Side-chain swaps in a nanobody against a Mycobacteriales peptidylprolyl isomerase

The starting design is a nanobody that sits on its target, a peptidylprolyl isomerase from Mycobacteriales, mainly through its CDR2 and CDR3 loops. All structures and binding effects described here are computed, not measured.

Target sequence: MLAAPAFLAVAALAASCSSGTAAQSAPGAAGITCSYPDSGSPARPVDRPGSLNVPGYGTVPATLRTSAGEIGLTLDRSSAPCAVHSFASLVRQKYFVHTPCHRLTVPPAPVSLLQCGDPTGTGAGGPGYAVQDEPPTGLVPADGDPGAVVYPRGTVALSNHGVPDSGGSQFFLVYQDSPLPPTFSVLGQVDAASLPVLDAIVEAGADSATSPGDGHPLTPVTLQAVVLPAG

Starting nanobody: EVQLVESGGGLVQAGGSLRLSCAASGFTFSDFDMGWYRQAPGKQRVVVASILPDGHTLYPDSVKGRFTISRDNAKNTVYLQMNSLKPEDTAVYYCAKSLAIDFGAGIHWGQGTQVTVSS

In silico complex, binder last:
């Protein structure tokens, strides 16, 4: 009769369960299906992104290499996964290379933004496909304007043409809190360290080609490249 | 000063047609998106058509196939052809000057023109 005391199993098995490198917050188990229907003619040749298994979580660092300096972005797939996926696809295809920032709004305009991402520079150009709307859900209502929410300083958002699901390649950077309709998909944020570069563009001013304080940057701003991390 | 003047509204029976016009001044018309919006009594102002500087047109599903926006850059004029009109199309129609992100804040509006569709 073997009377061995069972002391050896208790200490070793409890310690091996600590291979928890923290249970990683699982991204959404399934990817998102996005829609990118044909819309207009592309400003330059570009393929639409794949519609299936689009990541719905995680951040994507991007760098706008502009004629006015580098502007770092942190894009947030959980905010607008289809819009971020399209932006990243356009960047990888070099769609934005030598593309102007064609519009800047300064006081007395009621919004504070720099608009980029149209290779034609006209405000009409897009990638030949539309990006479905992914409106923000956490923005504060604008005081005195029931149709508007506040897009905070540093917001990066996808532009559109006022019709639902009319976004394309154009995007804007918010340099001061701005009341706008809750219809612009938020791609992410300008990195805090890069806000001075954006502020210097604003300080150079805008013409009033559109209306008072709404026009072209007085010092031309060109996207010389947009860079994503490899892979 | 930006000025937009709508005309061509009126009373029409269901199934009928109207053509709205908007005369624009005070900006380089050919550089901008132009749009038509409508506001029914007690409702929000909503887009019904957009036309880009290159002539590309966009419509919400509620009017697609029935409404056609066009522009004449030589006359600084934007048009809205409305066909197969329904009582739910009754509204004040506004012309708007826009760049792609002005929708709701900073859009310049005309005074509007009333369209009434009787059943």
């Amino acid at each position: 009769m073997l009377a061995a005391p069972a002391f050896l199993a208790v200490a070793a098995l409890a310690a091996s369960c600590s291979s928890g490198t923290a249970a990683q917050s699982a991204p959404g188990a399934a990817g998102i299906t996005c829609s990118y229907p044909d819309s207009g003619s592309p400003a330059r040749p570009v393929d639409r992104p794949g519609s299936l298994n689009v990541p719905g979580y995680g951040t994507v660092p991007a760098t706008l290499r502009t004629s006015a300096g580098e502007i770092g972005l942190t894009l947030d797939r959980s905010s607008a996964p289809c819009a971020v996926h399209s932006f990243a696809s356009l960047v990888r295809q070099k769609y934005f290379v030598h593309t102007p920032c064609h519009r800047l709004t300064v006081p007395p305009a009621p919004v504070s933004l720099l608009q980029c991402g149209d290779p034609t520079g006209t405000g009409a150009g897009g990638p030949g496909y539309a990006v479905q709307d992914e409106p923000p859900t956490g923005l504060v209502p604008a005081d005195g304007d029931p149709g508007a929410v506040v897009y905070p300083r540093g917001t990066v958002a996808l532009s559109n043409h006022g019709v639902p699901d009319s976004g394309g390649s154009q995007f804007f950077l918010v340099y001061q809190d701005s009341p706008l309709p809750p219809t612009f998909s938020v791609l992410g944020q300008v990195d805090a360290a890069s806000l001075p570069v954006l502020d210097a563009i604003v300080e150079a001013g805008a013409d009033s080609a559109t209306s008072p304080g709404d026009g072209h940057p007085l010092t031309p701003v060109t996207l010389q490249a947009v860079v994503l991390p490899a892979g | 000063e930006v000025q937009l003047v709508e005309s061509g509204g009126g009373l029409v029976q269901a199934g009928g047609s109207l053509r709205l016009s908007c005369a624009a001044s005070g900006f380089t018309f050919s550089d901008f998106d132009m749009g038509w919006y409508r506001q029914a009594p007690g409702k929000q102002r909503v887009v019904v058509a957009s036309i880009l500087p290159d002539g590309h047109t966009l419509y919400p599903d509620s009017v697609k196939g029935r409404f056609t926006i066009s522009r004449d850059n030589a006359k600084n004029t934007v048009y809205l052809q409305m066909n197969s009109l329904k009582p739910e199309d009754t509204a004040v129609y506004y012309c708007a000057k826009s760049l792609a992100i002005d929708f709701g804040a900073g859009i310049h509006w005309g005074q509007g023109t009333q369209v009434t569709v009787s059943s």

Numbering runs sequentially along each chain, without an antibody scheme. In CDR3, Ile101 occupies a mostly hydrophobic pocket formed by target Leu113, Gln115, Phe172 and Phe184, while Asp102 pairs with target Arg103. CDR2 lies across the target loops bearing Ala124 and His161. Each round is compared with the parent sequence, meaning the best design so far.

1. Say we engineer P53Y/L99R into the binder: gain, loss, or no real change in binding? A predicted loss. In the parent sequence, Pro53 rests on target Ala124 and Leu99 on target Arg103. The variant cannot be placed reliably, so contacts cannot show which swap is responsible.

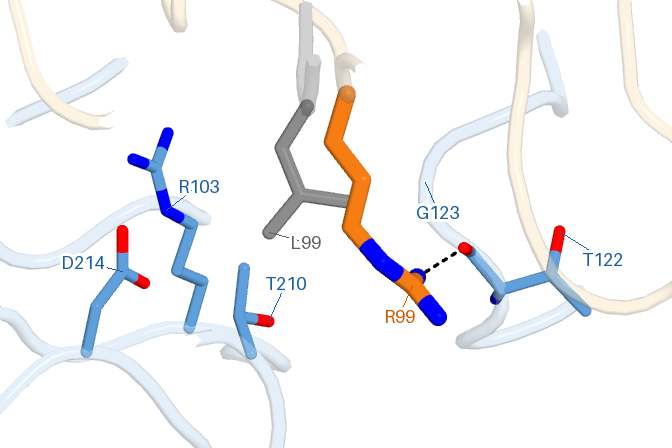
L99R near target Arg103 and Asp214, with the old side chain gray, the new one orange and target residues blue. Each close-up shows one of several predicted models, with close polar atoms joined by dashes; some don't hold up in repeat predictions, and the text doesn't count them.

2. Could you tell me whether F32R is likely to hurt the interaction? No, it is predicted to help greatly, and it is carried forward. Phe32 simply leans on target Thr210, whereas Arg32 adds a hydrogen bond to it and a salt bridge to target Asp214. These polar links probably outweigh the repulsion from nearby target Arg103.

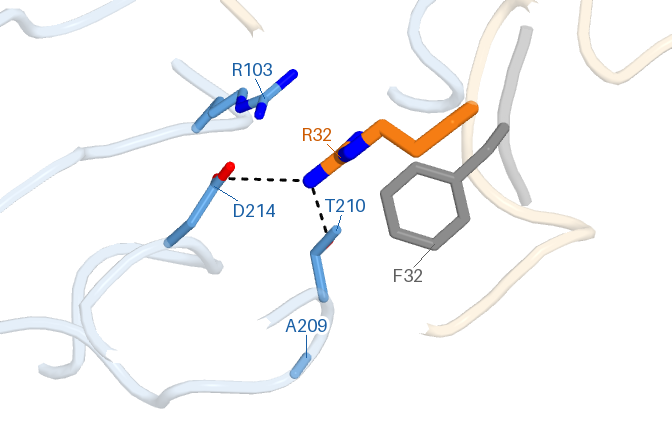
F32R beside target Arg103, Thr210 and Asp214.

3. Is the D33F/D54N/I101L variant a stronger binder? No, it is predicted to be far weaker. Phe33 cannot keep Asp33's hydrogen bond to target His161, and Asn54 only grazes target Ala124. The nanobody shifts, with residue 101 leaving target Arg103 and Leu113 for His102, Thr122 and Gly123. That displacement may be costly, but no single swap can be blamed.

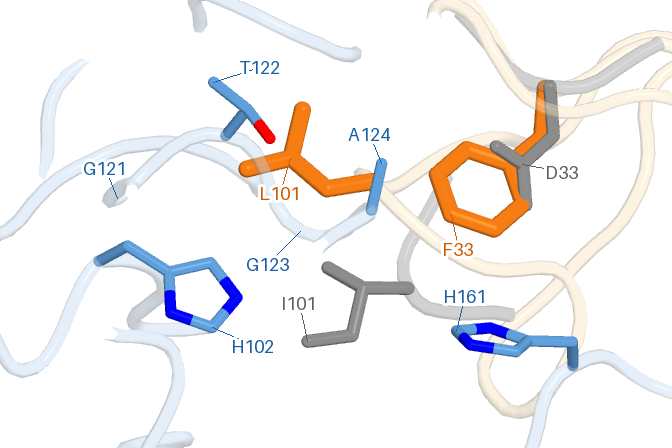
I101L and D33F near target His102, Thr122 and His161, with the old binder laid onto the new pose.

4. Is binding preserved, improved, or reduced following S50F/L99I/D102Y? Sharply reduced, by prediction. The swaps remove Ser50's hydrogen bond to the backbone of target His161, reshape the side chain against target Gly162, and erase Asp102's charge. Added aromatic bulk might crowd the interface, though no dependable pose emerges to confirm it.

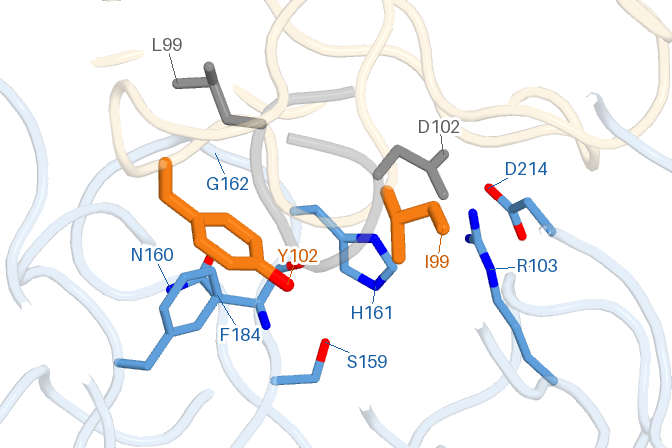
D102Y and L99I near target Arg103, Gly162 and Asp214, with the variant laid onto the earlier pose.

5. Is binding impaired by P53H/D54N/A105V? Not at all; predicted binding is enhanced, and all three swaps are kept. His53 retains proline's contact with target Ala124 and adds a hydrogen bond to target Thr122. Asn54 stays on Ala124, and the larger Val105 settles against target Pro110, which alanine hardly reaches. The pose also shifts, so the credit belongs to the set.

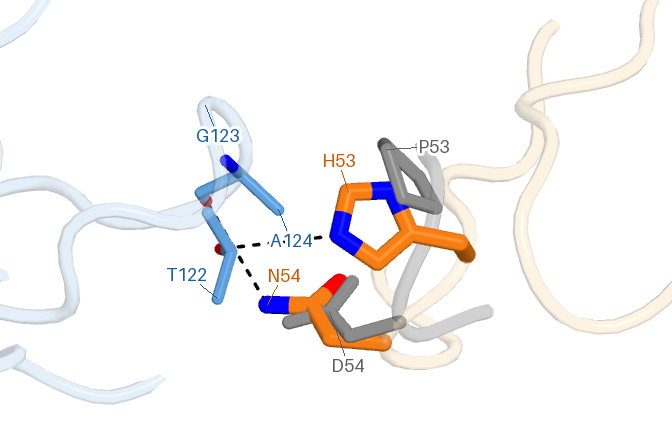
P53H and D54N beside target Thr122, Gly123 and Ala124.

6. Suppose we introduce R32K/L99I/I101L: gain, loss, or no real change? No real change is predicted, and the parent sequence stays. Ile101 by now only brushes target His161 and Gly162, whereas Leu101 reaches the pocket at Gln115, Phe172 and Phe184. Ile99, however, gives up leucine's contact with target Thr210, perhaps cancelling that benefit. Lys32, like Arg32 in the parent sequence, just skims target Ala209.

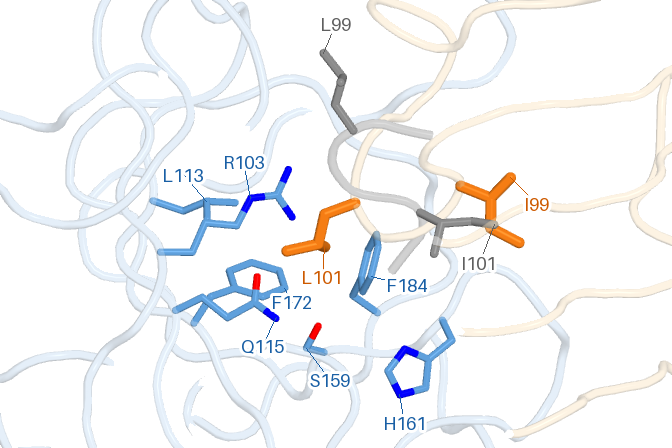
I101L and L99I near target Gln115, Phe172 and Phe184, with the old binder laid onto the new pose.

7. Is L52Y/L58E/Y59F likely to hurt the interaction? Yes, the predicted harm is large. Leu52 and Leu58 flank target His161 and between them cover target Ala124, Val163 and Ser166, while Tyr59 is peripheral. Burying a glutamate against that valine could be unfavorable, but the variant's placement is too uncertain to tell.

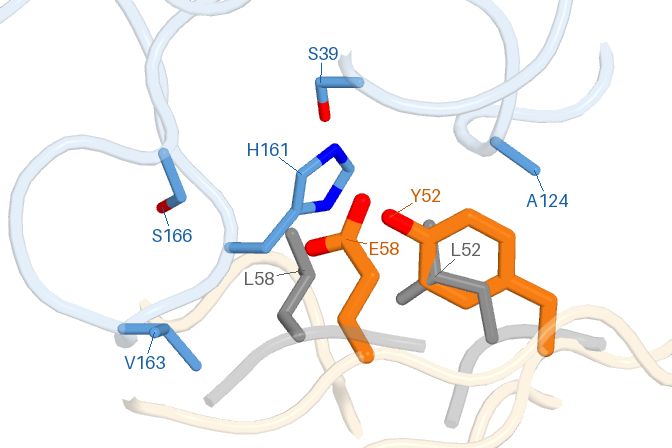
L58E and L52Y near target Ala124, His161 and Val163.

8. Does H53Y/I101L/I107G make a stronger binder? No, a much weaker one is predicted. In the parent sequence, His53 hydrogen-bonds to target Thr122, Ile101 is loosely engaged, and Ile107 has no lasting target contact. Glycine might make CDR3 too flexible, although without a credible pose the cause remains open.

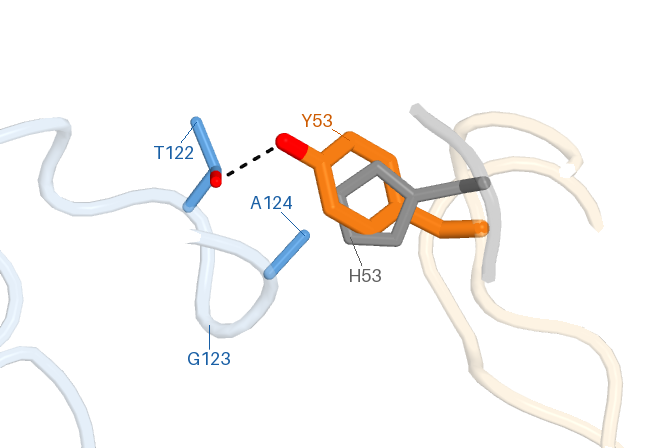
H53Y beside target Thr122, Gly123 and Ala124.

9. Is binding preserved, improved, or reduced following L99R/I101L? Improved in the prediction, and both swaps join the parent sequence. Arg99 keeps leucine's contact with target Thr210 and forms a salt bridge with target Asp214, despite lying against the target's positive Arg103. Leu101 replaces glancing contacts with a seat among target Leu113, Phe172, Leu180 and Phe184. Both swaps also appear in earlier losing sets, so their value probably depends on the surrounding sequence.

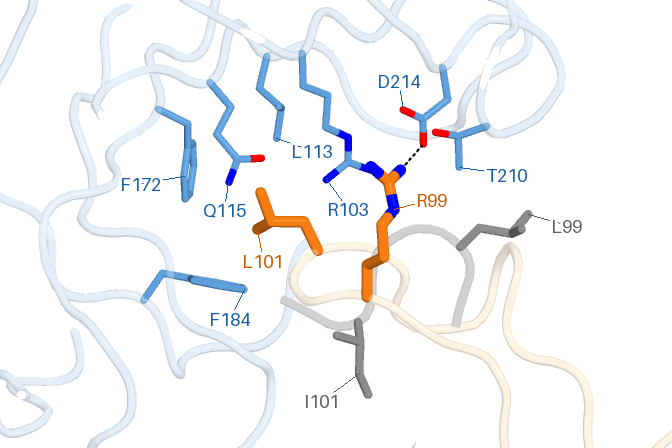
I101L and L99R near target Leu113, Phe184 and Asp214, with the old binder laid onto the new pose.

10. Is binding impaired by N54F/L101W? Yes, predicted binding is severely impaired. Asn54 rests on target Ala124 and Leu101 fills the hydrophobic pocket, but the variant finds no convincing position. Tryptophan may be too large for the pocket, though Phe54 could also contribute.

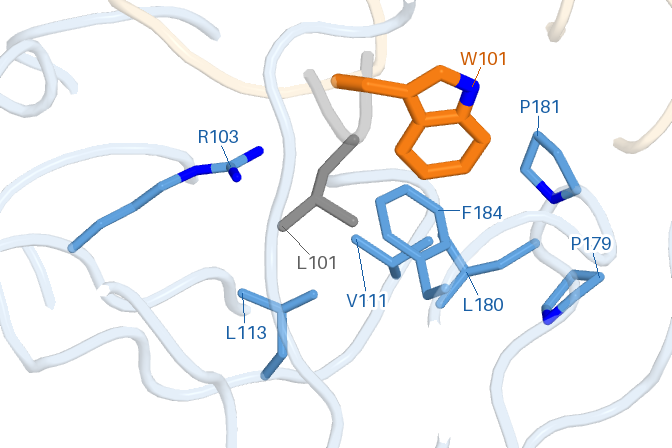
L101W among target Leu113, Leu180 and Phe184.

11. Say we engineer S50R into the binder: gain, loss, or no real change? A predicted gain, and the swap is kept. Ser50 now scarcely reaches the target, whereas Arg50 hydrogen-bonds to the backbone of target His161 and lies along Gly162 and Val163. Its length seems to close a gap, outweighing lost contacts with target Ser166 and Pro110.

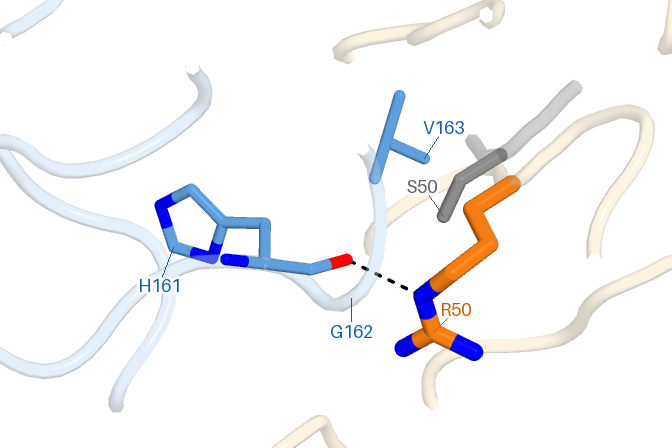
S50R beside target His161, Gly162 and Val163.

12. Would you expect N54W to hurt the interaction? Yes, it is predicted to. Asn54 contacts target Ala124, and tryptophan spreads onto Gly123 and His161 as well. Yet Leu52 loses its hold on Ala124, and His53 its hydrogen bond to target Thr122, suggesting that the big ring displaces useful neighbors.

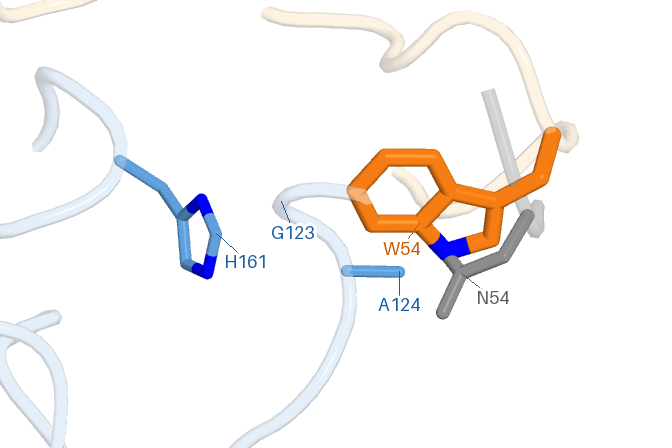
N54W beside target Gly123, Ala124 and His161.

13. Is the R32T/A100Q variant a stronger binder? No, it is predicted to bind about as well, and is not kept. Thr32 drops arginine's hydrogen bond to the backbone of target Ala209. Gln100 trades alanine's packing for hydrogen bonds to target Gln115 and, through its own backbone, target Arg103, which loses its salt bridge with binder Asp102. The exchanges appear to balance.

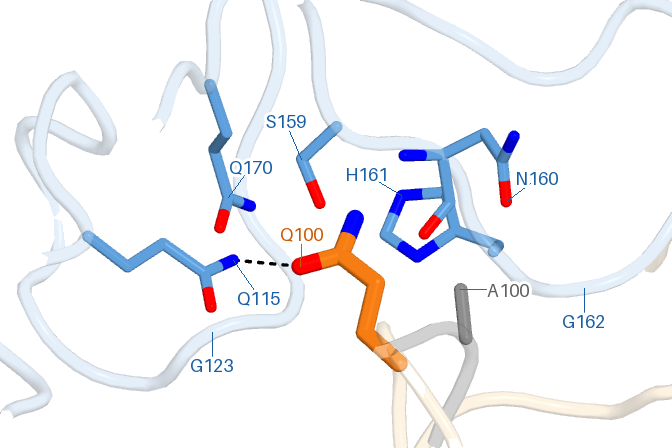
A100Q near target Gln115, Asn160 and His161.

14. Is binding preserved, improved, or reduced following H53Y alone? Reduced, according to the prediction. Tyrosine makes the same contacts as histidine with target Thr122 and Ala124, so these do not explain the result. The cost may lie nearby, where Asn54 loses target Ala124 and His56 loses target Gly40.

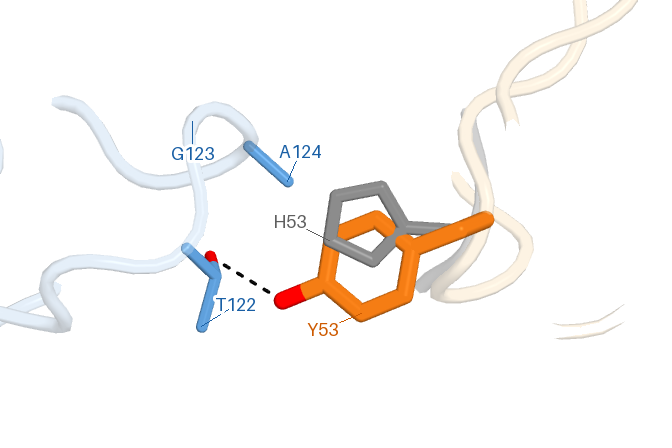
H53Y next to target Thr122 and Ala124.

15. Is binding impaired by H53Q? No, predicted binding is preserved, and the parent sequence keeps histidine. Gln53 gives up the ring's packing but hydrogen-bonds to the backbone of target Thr122. A medium-sized polar side chain may be enough here.

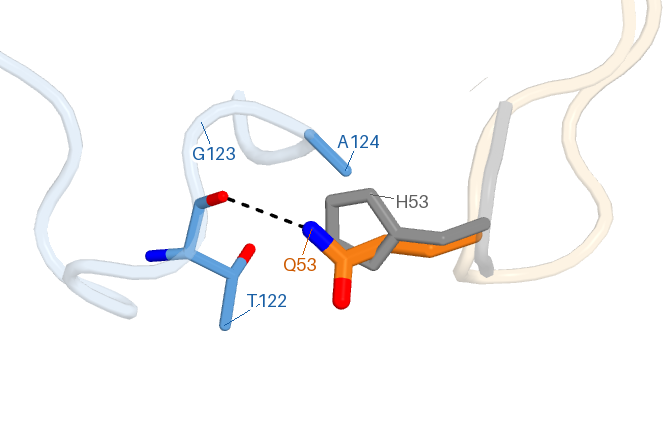
H53Q beside target Thr122, Gly123 and Ala124.

16. Suppose we introduce A100V: gain, loss, or no real change? No real change is predicted, so alanine stays. Both side chains sit against target Asn160, His161 and Phe184. Val100's backbone gains a hydrogen bond to target Arg103, possibly offset as Asp102 loses its salt bridge there and Leu101 leaves target Gln115.

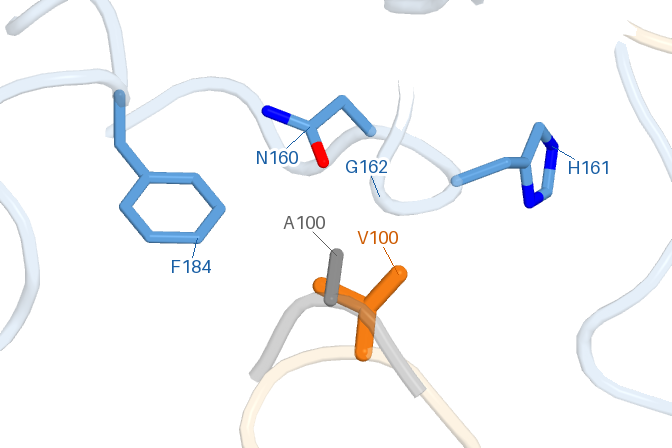
A100V near target Asn160, His161 and Phe184.

The best design overall comes from round 11 and carries F32R/S50R/P53H/D54N/L99R/I101L/A105V. It is predicted to bind far better than the start, with a confidently modelled interface.

Final sequence: EVQLVESGGGLVQAGGSLRLSCAASGFTFSDRDMGWYRQAPGKQRVVVARILHNGHTLYPDSVKGRFTISRDNAKNTVYLQMNSLKPEDTAVYYCAKSRALDFGVGIHWGQGTQVTVSS

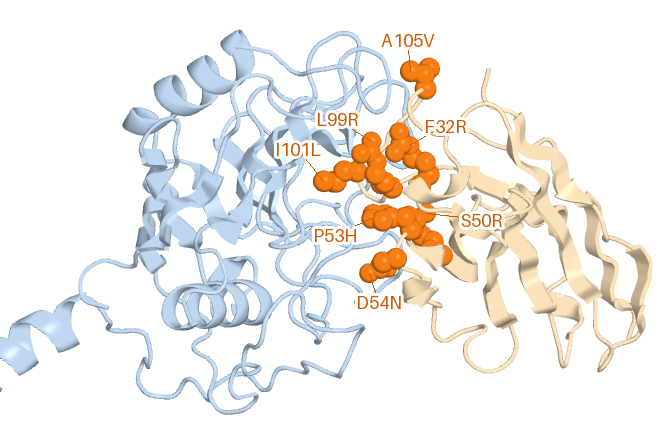
The whole final complex, with the target pale blue, the binder pale orange and side chains that differ from the start as orange spheres.

For this target, the predictions favor a medium-sized hydrophobic side chain, here leucine, at binder position 101, seated among target Leu113, Phe172, Leu180 and Phe184. They also favor a positive charge near target Asp214, supplied first by Arg32 and later by Arg99, when position 32 appears more tolerant. Binder Asp102 pairs with target Arg103, Phe103 covers target Pro110 and Pro179, and position 100 accepts alanine or valine.

In CDR2, they favor a long hydrogen-bond donor at 50 to reach the backbone of target His161, histidine or glutamine at 53 for target Thr122, and a compact residue at 54, with Leu52 and Leu58 retained around target His161. They argue against tyrosine at 53 and tryptophan at 54. New aromatic rings at 33, 50, 52, 101 and 102, glutamate at 58 and glycine at 107 also look risky, though that evidence comes only from combined swaps.